# A nanobody against a Synechococcus YCII-like domain protein

The surface this nanobody covers on its target, a YCII-like domain protein from an unclassified Synechococcus, combines an arginine-rich helical face, a short stretch of strand and a neighboring loop, with the C-terminal tail alongside.

Target sequence: MAWFVKHETFTAEMAALSVEQRRSHLDAHRQWVQQEKDKGRTIHSGFLVDENRLPGGGGLLVFVANNFQEALNWVQTDPMIRHGLVDWSISEWIVDCEETFITRSTDFNRCN

Starting nanobody: EVQLVESGGGLVQAGGSLRLSCVASGITLSDYYMAWYRQPPGNERDWVATIHYDRTRYADSVKGRFTVSRDNAKNTLYLQMNSLEPEDTATYYCWDGYLDIWGQGTLVTVSS

Structure prediction before any mutation:
Amino acid sequence: MAWFVKHETFTAEMAALSVEQRRSHLDAHRQWVQQEKDKGRTIHSGFLVDENRLPGGGGLLVFVANNFQEALNWVQTDPMIRHGLVDWSISEWIVDCEETFITRSTDFNRCN
Amino acid sequence: EVQLVESGGGLVQAGGSLRLSCVASGITLSDYYMAWYRQPPGNERDWVATIHYDRTRYADSVKGRFTVSRDNAKNTLYLQMNSLEPEDTATYYCWDGYLDIWGQGTLVTVSS
């Protein structure tokens, strides 16, 4: 079991879609994430914002998979990737220092 | 067509309160990433507050004075602004970060 990171950014094709079309694809992605969590995959998902809190740095998915090939195969089941709506990459994340991820309680933990 | 329309701005004396509204049409506000920004006269647009699901975050300059909230029955995002200061004078914008759409803004003027 290892940690992986997928970073993605919208393609020009995604940016050119209508607001309703973009919402439809984004909703499908959110549904896919929920379904995969319900099947037992460890997933943390979100998006990156700049110093003005504007998105544009892309999406970030942090997840657990058995190996790189499984991670690669699995992320390609994401409807955003299947429809060619994002440029994306994956990397294995070698955790050197770790804290408990922030939960709904908003308590911050320090690196051990 | 998806639109965001802000209202509730106006002239208020320092120490006063206003509640801004952002009404969405063509989209259902529920758990999407939304934010308030403001643009003071002659300056760049600054982040004010974010709501995402049940989580809220605030710029340091407004923390404790401003509250962002949603009313799903009215499809409306709110910004309650208390203890207003002249430095809060700006055009306030509602932004949907999921779809990357902006409202047209509502002017708030705080007089000393």
């Amino acid at each position: 079991m290892a940690w992986f990171v997928k970073h993605e950014t919208f393609t020009a094709e995604m940016a050119a879609l209508s607001v309703e079309q973009r919402r439809s694809h984004l909703d499908a992605h959110r549904q896919w994430v929920q379904q995969e969590k319900d099947k037992g995959r460890t997933i943390h998902s979100g998006f990156l914002v700049d110093e003005n809190r504007l998105p544009g740095g892309g999406g970030l998915l942090v997840f657990v998979a058995n190996n790189f090939q499984e991670a690669l195969n699995w992320v390609q089941t994401d409807p955003m990737i299947r429809h060619g709506l994002v440029d994306w990459s994956i990397s294995e994340w070698i955790v050197d220092c770790e804290e408990t991820f922030i939960t709904r309680s908003t308590d911050f933990n320090r690196c051990n | 067509e998806v639109q965001l329309v802000e209202s509730g701005g106006g002239l208020v004396q320092a120490g006063g309160s206003l509640r801004l509204s952002c009404v969405a049409s063509g989209i259902t506000l529920s758990d999407y990433y939304m934010a308030w920004y403001r643009q003071p006269p002659g300056n760049e647009r600054d982040w004010v507050a974010t709501i995402h699901y049940d989580r809220t975050r605030y710029a340091d300059s407004v923390k404790g004075r401003f509250t962002v909230s949603r009313d799903n029955a009215k499809n409306t995002l709110y910004l309650q602004m208390n203890s207003l200061e002249p430095e809060d004078t700006a055009t306030y914008y509602c932004w949907d970060g999921y779809l990357d759409i902006w409202g047209q803004g509502t002017l708030v003027t705080v007089s000393s």

All structures and effects described here are computed from models of the interface, and none has been measured. Numbering runs sequentially along each chain, without an antibody scheme. Mutations are always in the nanobody, and each mutant is compared with the reference, the best design so far.

## The tyrosines facing the helix and strand

The first mutant combines Tyr53His in CDR2 with Tyr98Lys in CDR3. Tyr53 hydrogen-bonds to target Arg30, while Tyr98 lies against target Leu26 and Arg30 and hydrogen-bonds to Asp27 and the helix backbone. Predicted binding is much weaker, and no reliable pose emerges. Losing a ring and adding positive charge near arginines could both hurt, but either mutation may be responsible.

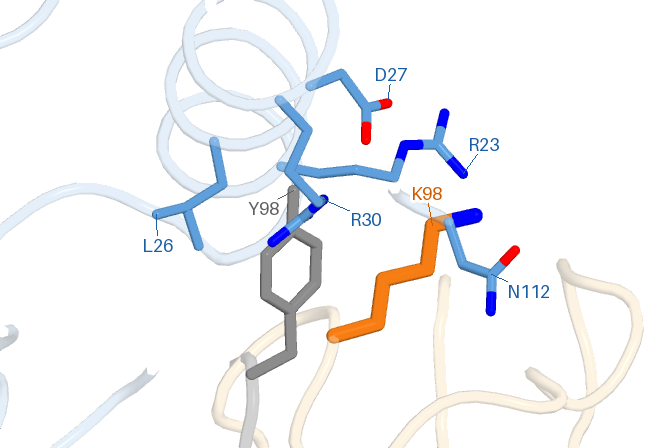
Tyr98Lys beside target Arg23, Leu26, Asp27 and Arg30, with the old side chain gray, the new one orange and target residues blue. Each close-up shows one of several predicted models, with close polar atoms joined by dashes; the description keeps to bonds found in a majority of the models.

Tyr33Gln replaces a CDR1 ring that rests on Phe47 in the target's strand. The calculation strongly disfavors it and cannot place the nanobody with confidence. A flexible, polar glutamine is probably a poor partner for that phenylalanine.

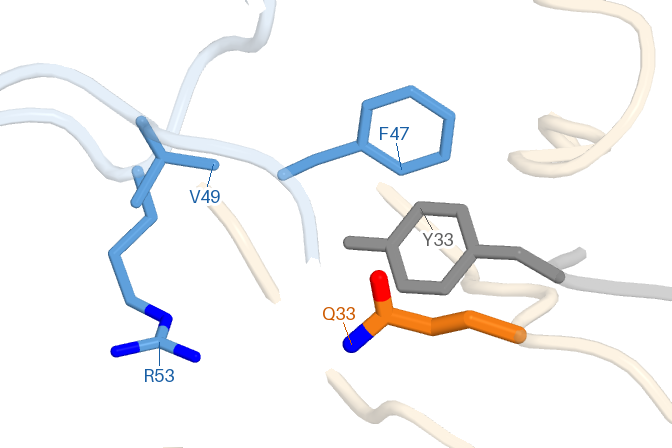
Tyr33Gln with target Phe47, Val49 and Arg53.

## The margins of CDR2 and CDR3

Next come Arg55Asp, at a CDR2 position with no lasting target contact, and Ile101Trp, where the CDR3 isoleucine only grazes target Val19 and Arg22. Predicted binding is stronger, and this pair enters the reference. Asp55 forms a salt bridge with target Arg104, and Trp101 settles against Val19. Charge complementarity and added hydrophobic contact are both plausible gains, though their shares cannot be separated.

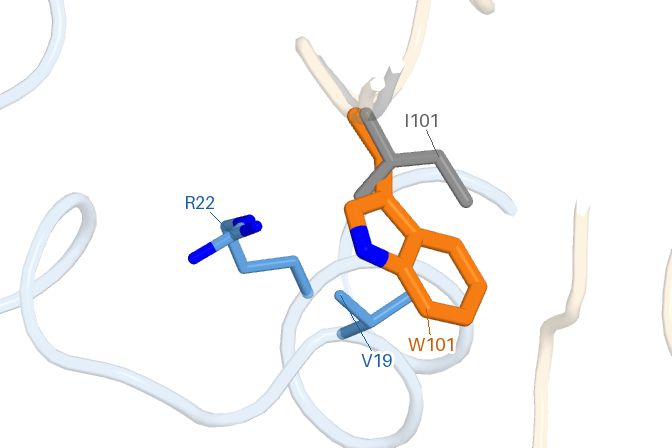
Ile101Trp beside target Val19 and Arg22.

Arg57Phe removes a CDR2 charge close to the like-charged target Arg53. It comes with Tyr98Phe, at the ring that contacts target Leu26 and Arg30 and hydrogen-bonds to the Leu26 backbone. The combination is disfavored by the calculation. Phe57 scarcely reaches Arg53, and Phe98 keeps the packing without the hydrogen bond. Nanobody Tyr33 gains a hydrogen bond to Arg53, but Asp55 loses its salt bridge. The missing hydroxyl at 98 is one possible cause among several.

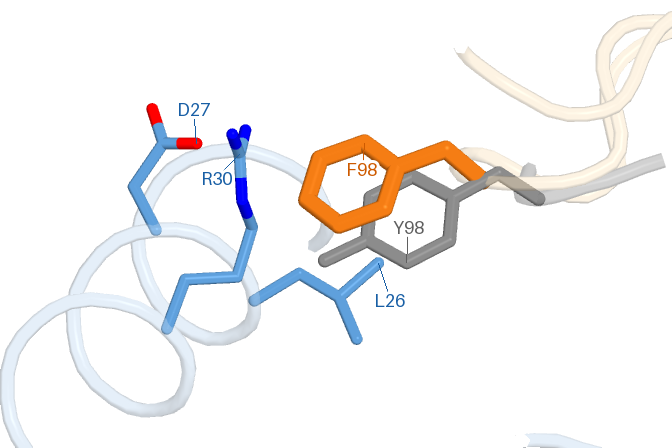
Tyr98Phe against target Leu26, Asp27 and Arg30.

## CDR1, CDR3 and the helical face

Thr28Lys changes a CDR1 residue that just brushes target Arg23. Here predicted binding is weaker. The lysine finds no steady partner, and a new backbone hydrogen bond from nanobody Asp31 to target Arg30 does not compensate. The small threonine may suit the local loop shape better.

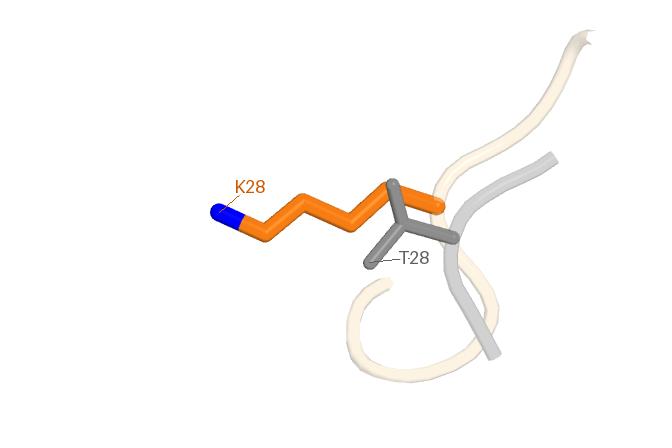
Thr28Lys, with no target residue near enough to draw.

Tyr32Phe and Tyr98Phe remove two hydroxyls together. In the reference, Tyr32 of CDR1 lies against target Arg23 and hydrogen-bonds to it, while Tyr98 bonds to the target's Leu26 backbone. This mutant is heavily disfavored. Phe32 loses steady contact, whereas Phe98 still rests on Leu26 and Arg30, and nanobody Tyr33 again bonds to target Arg53. Losing both polar links probably loosens the hold on the helix.

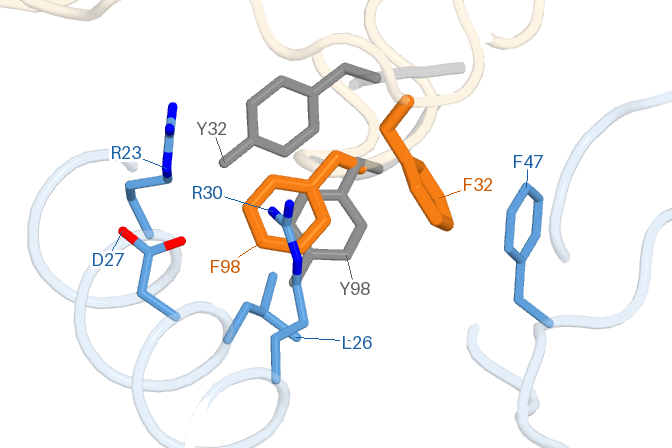
Tyr32Phe and Tyr98Phe with target Arg23, Leu26, Asp27, Arg30 and Phe47.

Another mutant pairs Asp54Tyr, at a CDR2 position without a stable target contact, with Tyr98Phe, again removing the hydroxyl at the target's Leu26 backbone. Predicted binding falls sharply, and no dependable pose remains. Every mutant carrying Phe98 has fared worse, which casts suspicion on it, but it never appears alone.

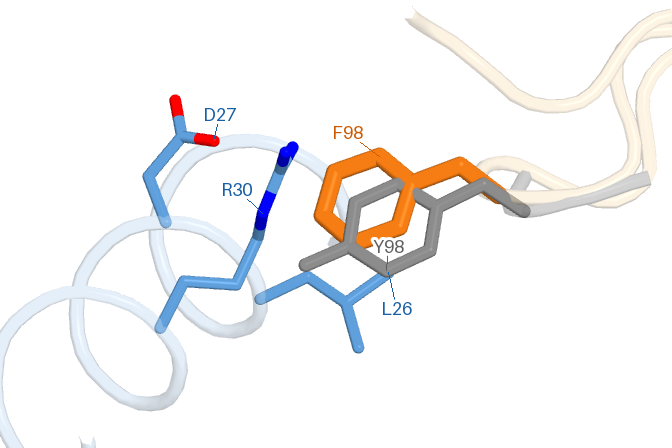
Tyr98Phe near target Leu26, Asp27 and Arg30.

Tyr98Lys by itself replaces the ring lying on target Leu26 and Arg30. The calculation disfavors it by a wide margin and gives no trustworthy pose. This mutation alone is therefore enough to upset the modelled complex, presumably because lysine lacks the flat packing surface and brings positive charge toward Arg30.

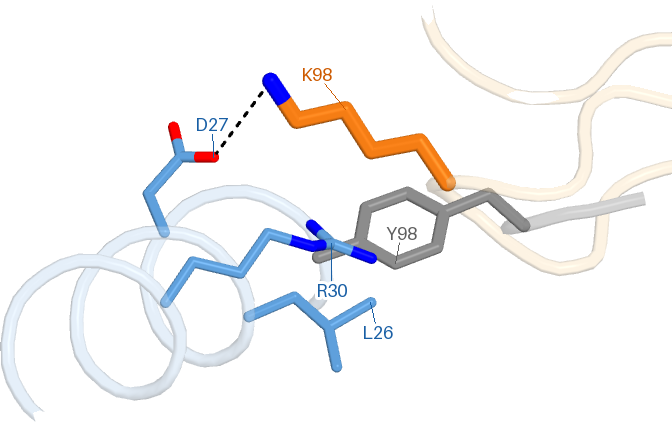
Tyr98Lys alongside target Leu26, Asp27 and Arg30.

Next door in CDR3, Leu99Tyr alters a residue that nestles against target Val19 and Arg23 while its backbone hydrogen-bonds to Arg22. Predicted binding is far weaker, with the nanobody's placement uncertain. A longer, rigid ring may not fit where leucine does.

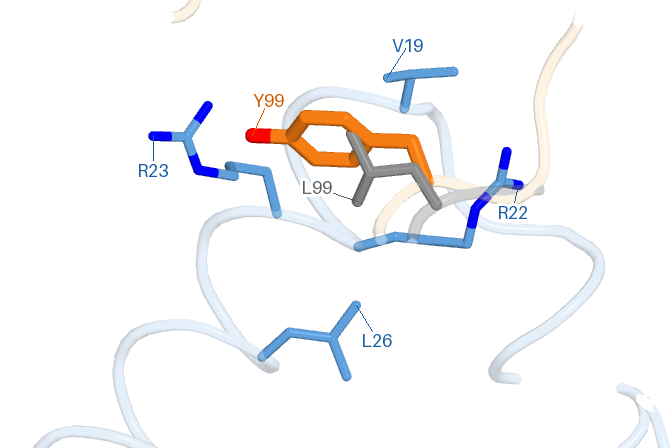
Leu99Tyr, overlaid on the reference pose, with target Val19, Arg22, Arg23 and Leu26.

## Around the strand and the edge of CDR1

Tyr33Phe changes the ring now touching target Phe47 and Val49, and is paired with Asp54Lys at the CDR2 position that has no steady partner. Predicted binding is essentially unchanged, so the reference stays. Phe33 retains the Phe47 contact, Lys54 engages nothing consistently, and the nanobody's Asp55 salt bridge disappears. Set beside the glutamine result, this suggests that the ring matters more than the hydroxyl at 33.

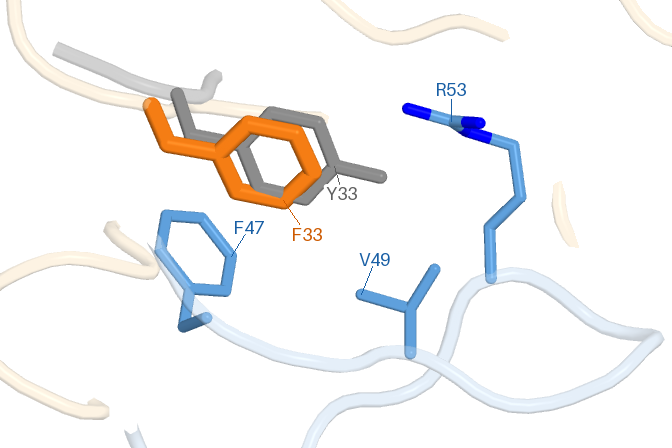
Tyr33Phe with target Phe47, Val49 and Arg53.

Thr28Ile puts a hydrophobic side chain where threonine lightly touches target Arg23. The calculation disfavors it. Like lysine, isoleucine makes no lasting contact. Both are larger and lack the hydroxyl, which hints at a preference for a small polar residue, although so faint a contact explains little.

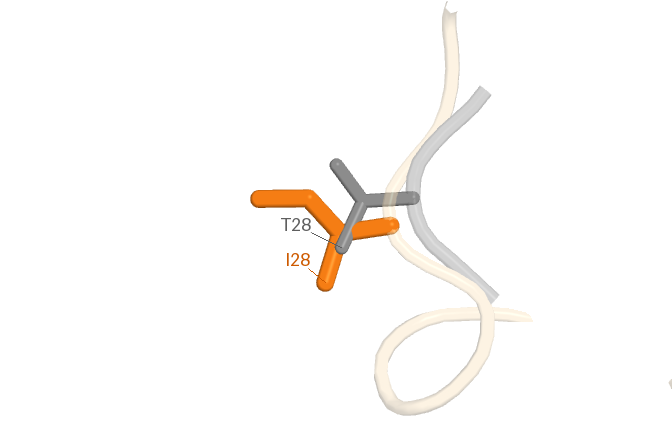
Thr28Ile, with no target residue within drawing range.

Gly97Ile adds a side chain in CDR3 where glycine only skims target Pro55. The result is much weaker predicted binding. Ile97 does reach target Phe47, but nanobody Tyr98 loses its hydrogen bond to the Leu26 backbone, the Asp55 salt bridge goes, and nanobody Glu1 approaches the like-charged target Glu20. The added bulk seems to shift the binder at the expense of existing contacts.

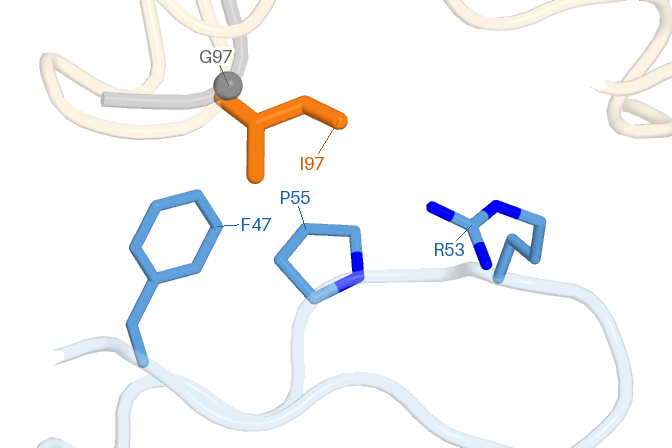
Gly97Ile among target Phe47, Arg53 and Pro55.

## The target's tail and the loop after the strand

His52Val replaces a CDR2 histidine that has no persistent target contact. It is favored by the calculation and becomes part of the reference. Val52 itself only grazes target Arg104, so the benefit is probably indirect. Nanobody Asp31 gains a salt bridge with target Arg30, and nanobody Tyr32 now lies on target Phe47. The Asp55 salt bridge is lost, so it appears dispensable.

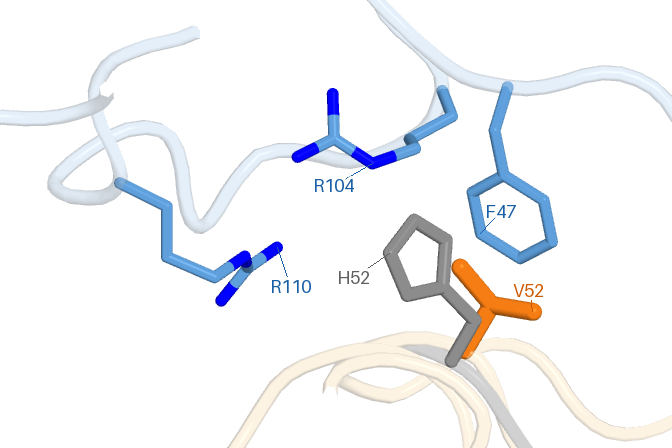
His52Val with target Phe47, Arg104 and Arg110.

Arg57Glu reverses the nanobody charge that sits near target Arg53. The calculation is indifferent, and Arg57 is kept. Glu57 does form a salt bridge with Arg53, but the attraction may be offset by the cost of taking both charges out of water.

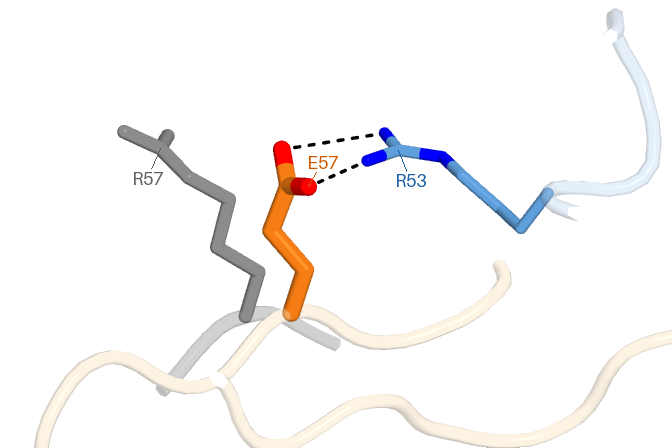
Arg57Glu facing target Arg53.

Trp95Phe shrinks a CDR3 ring that contacts target Phe47 and Pro55. Predicted binding is stronger, and this mutant becomes the reference. Phe95 sits against Leu54 and Pro55 of the target loop. Nanobody Tyr33 gains contact with target Val49 and a hydrogen bond to the Arg53 backbone, while framework Tyr37 bonds to the target's Asn52 backbone. The smaller ring probably lets that loop seat more closely.

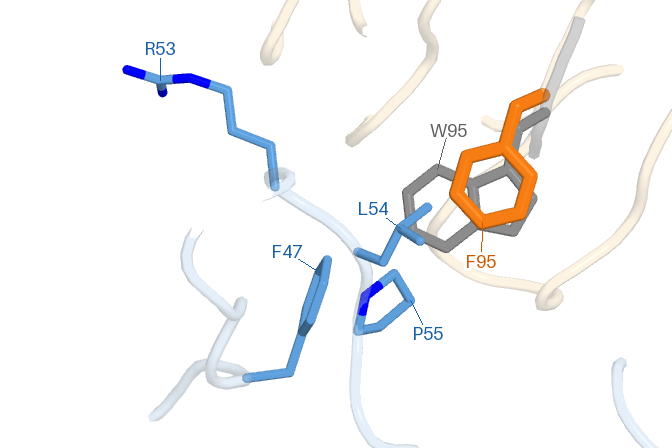
Trp95Phe with target Phe47, Arg53, Leu54 and Pro55.

Tyr32Phe is then combined with Phe95Leu. Tyr32 now rests on target Phe47, and Phe95 on target Leu54 and Pro55. Predicted binding holds about level, leaving the reference in place. Phe32 keeps its contact, Leu95 retains only Pro55, and nanobody Tyr53 no longer packs against target Asn112. The hydroxyl at 32 may matter little once the ring faces Phe47, though the two mutations could mask each other.

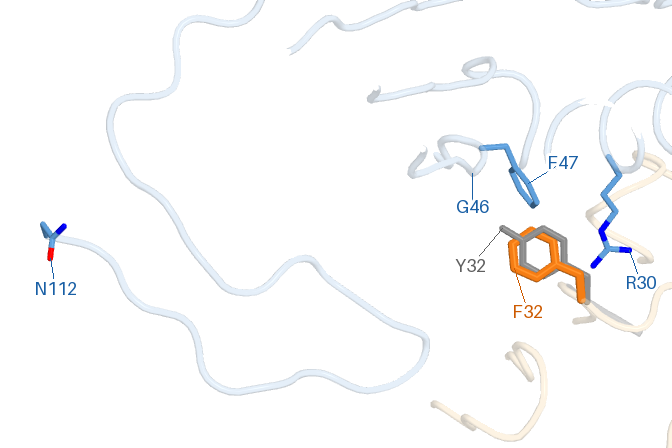
Tyr32Phe with target Arg30, Gly46, Phe47 and Asn112.

## The assembled interface

The best design carries His52Val, Arg55Asp, Trp95Phe and Ile101Trp. Its predicted binding is much stronger than that of the starting nanobody, although confidence in the modelled interface is only moderate.

Final nanobody: EVQLVESGGGLVQAGGSLRLSCVASGITLSDYYMAWYRQPPGNERDWVATIVYDDTRYADSVKGRFTVSRDNAKNTLYLQMNSLEPEDTATYYCFDGYLDWWGQGTLVTVSS

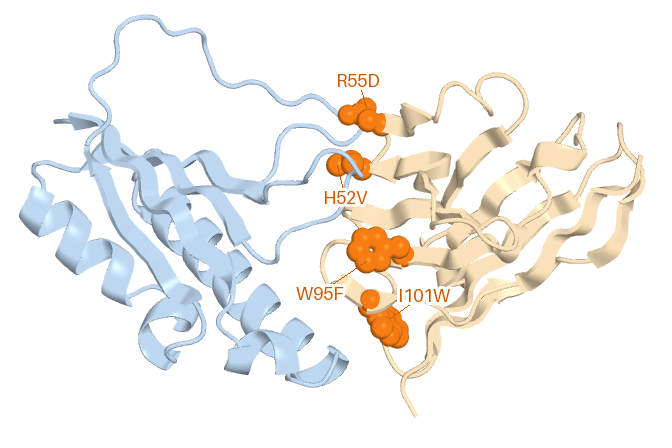
The final complex, with the target pale blue, the nanobody pale orange and side chains that differ from the start as orange spheres.

On the target helix, the predictions favor nanobody Tyr98, with its ring on Leu26 and Arg30 and hydrogen bonds to Asp27 and the backbone. They also favor Leu99 against target Val19 and Arg23, preceded in the loop by a compact Gly97. Nanobody Thr28 is worth keeping too, and in the final model it hydrogen-bonds to target Arg23.

At the strand, the models prefer an aromatic residue at nanobody position 33 facing target Phe47. Against the target's Leu54 and Pro55, they prefer a medium-sized hydrophobic residue at 95, with phenylalanine ahead of tryptophan. Valine is favored over histidine at 52, while Asp55 and Trp101 are supported only as a pair.

The predictions argue against lysine at 98, glutamine at 33, and the bulkier replacements at 28, 97 and 99, and they urge caution about removing the Tyr98 hydroxyl. Despite the target's many arginines, a new salt bridge does not by itself ensure stronger predicted binding, and preserving the packing on the helix and strand appears to count for more.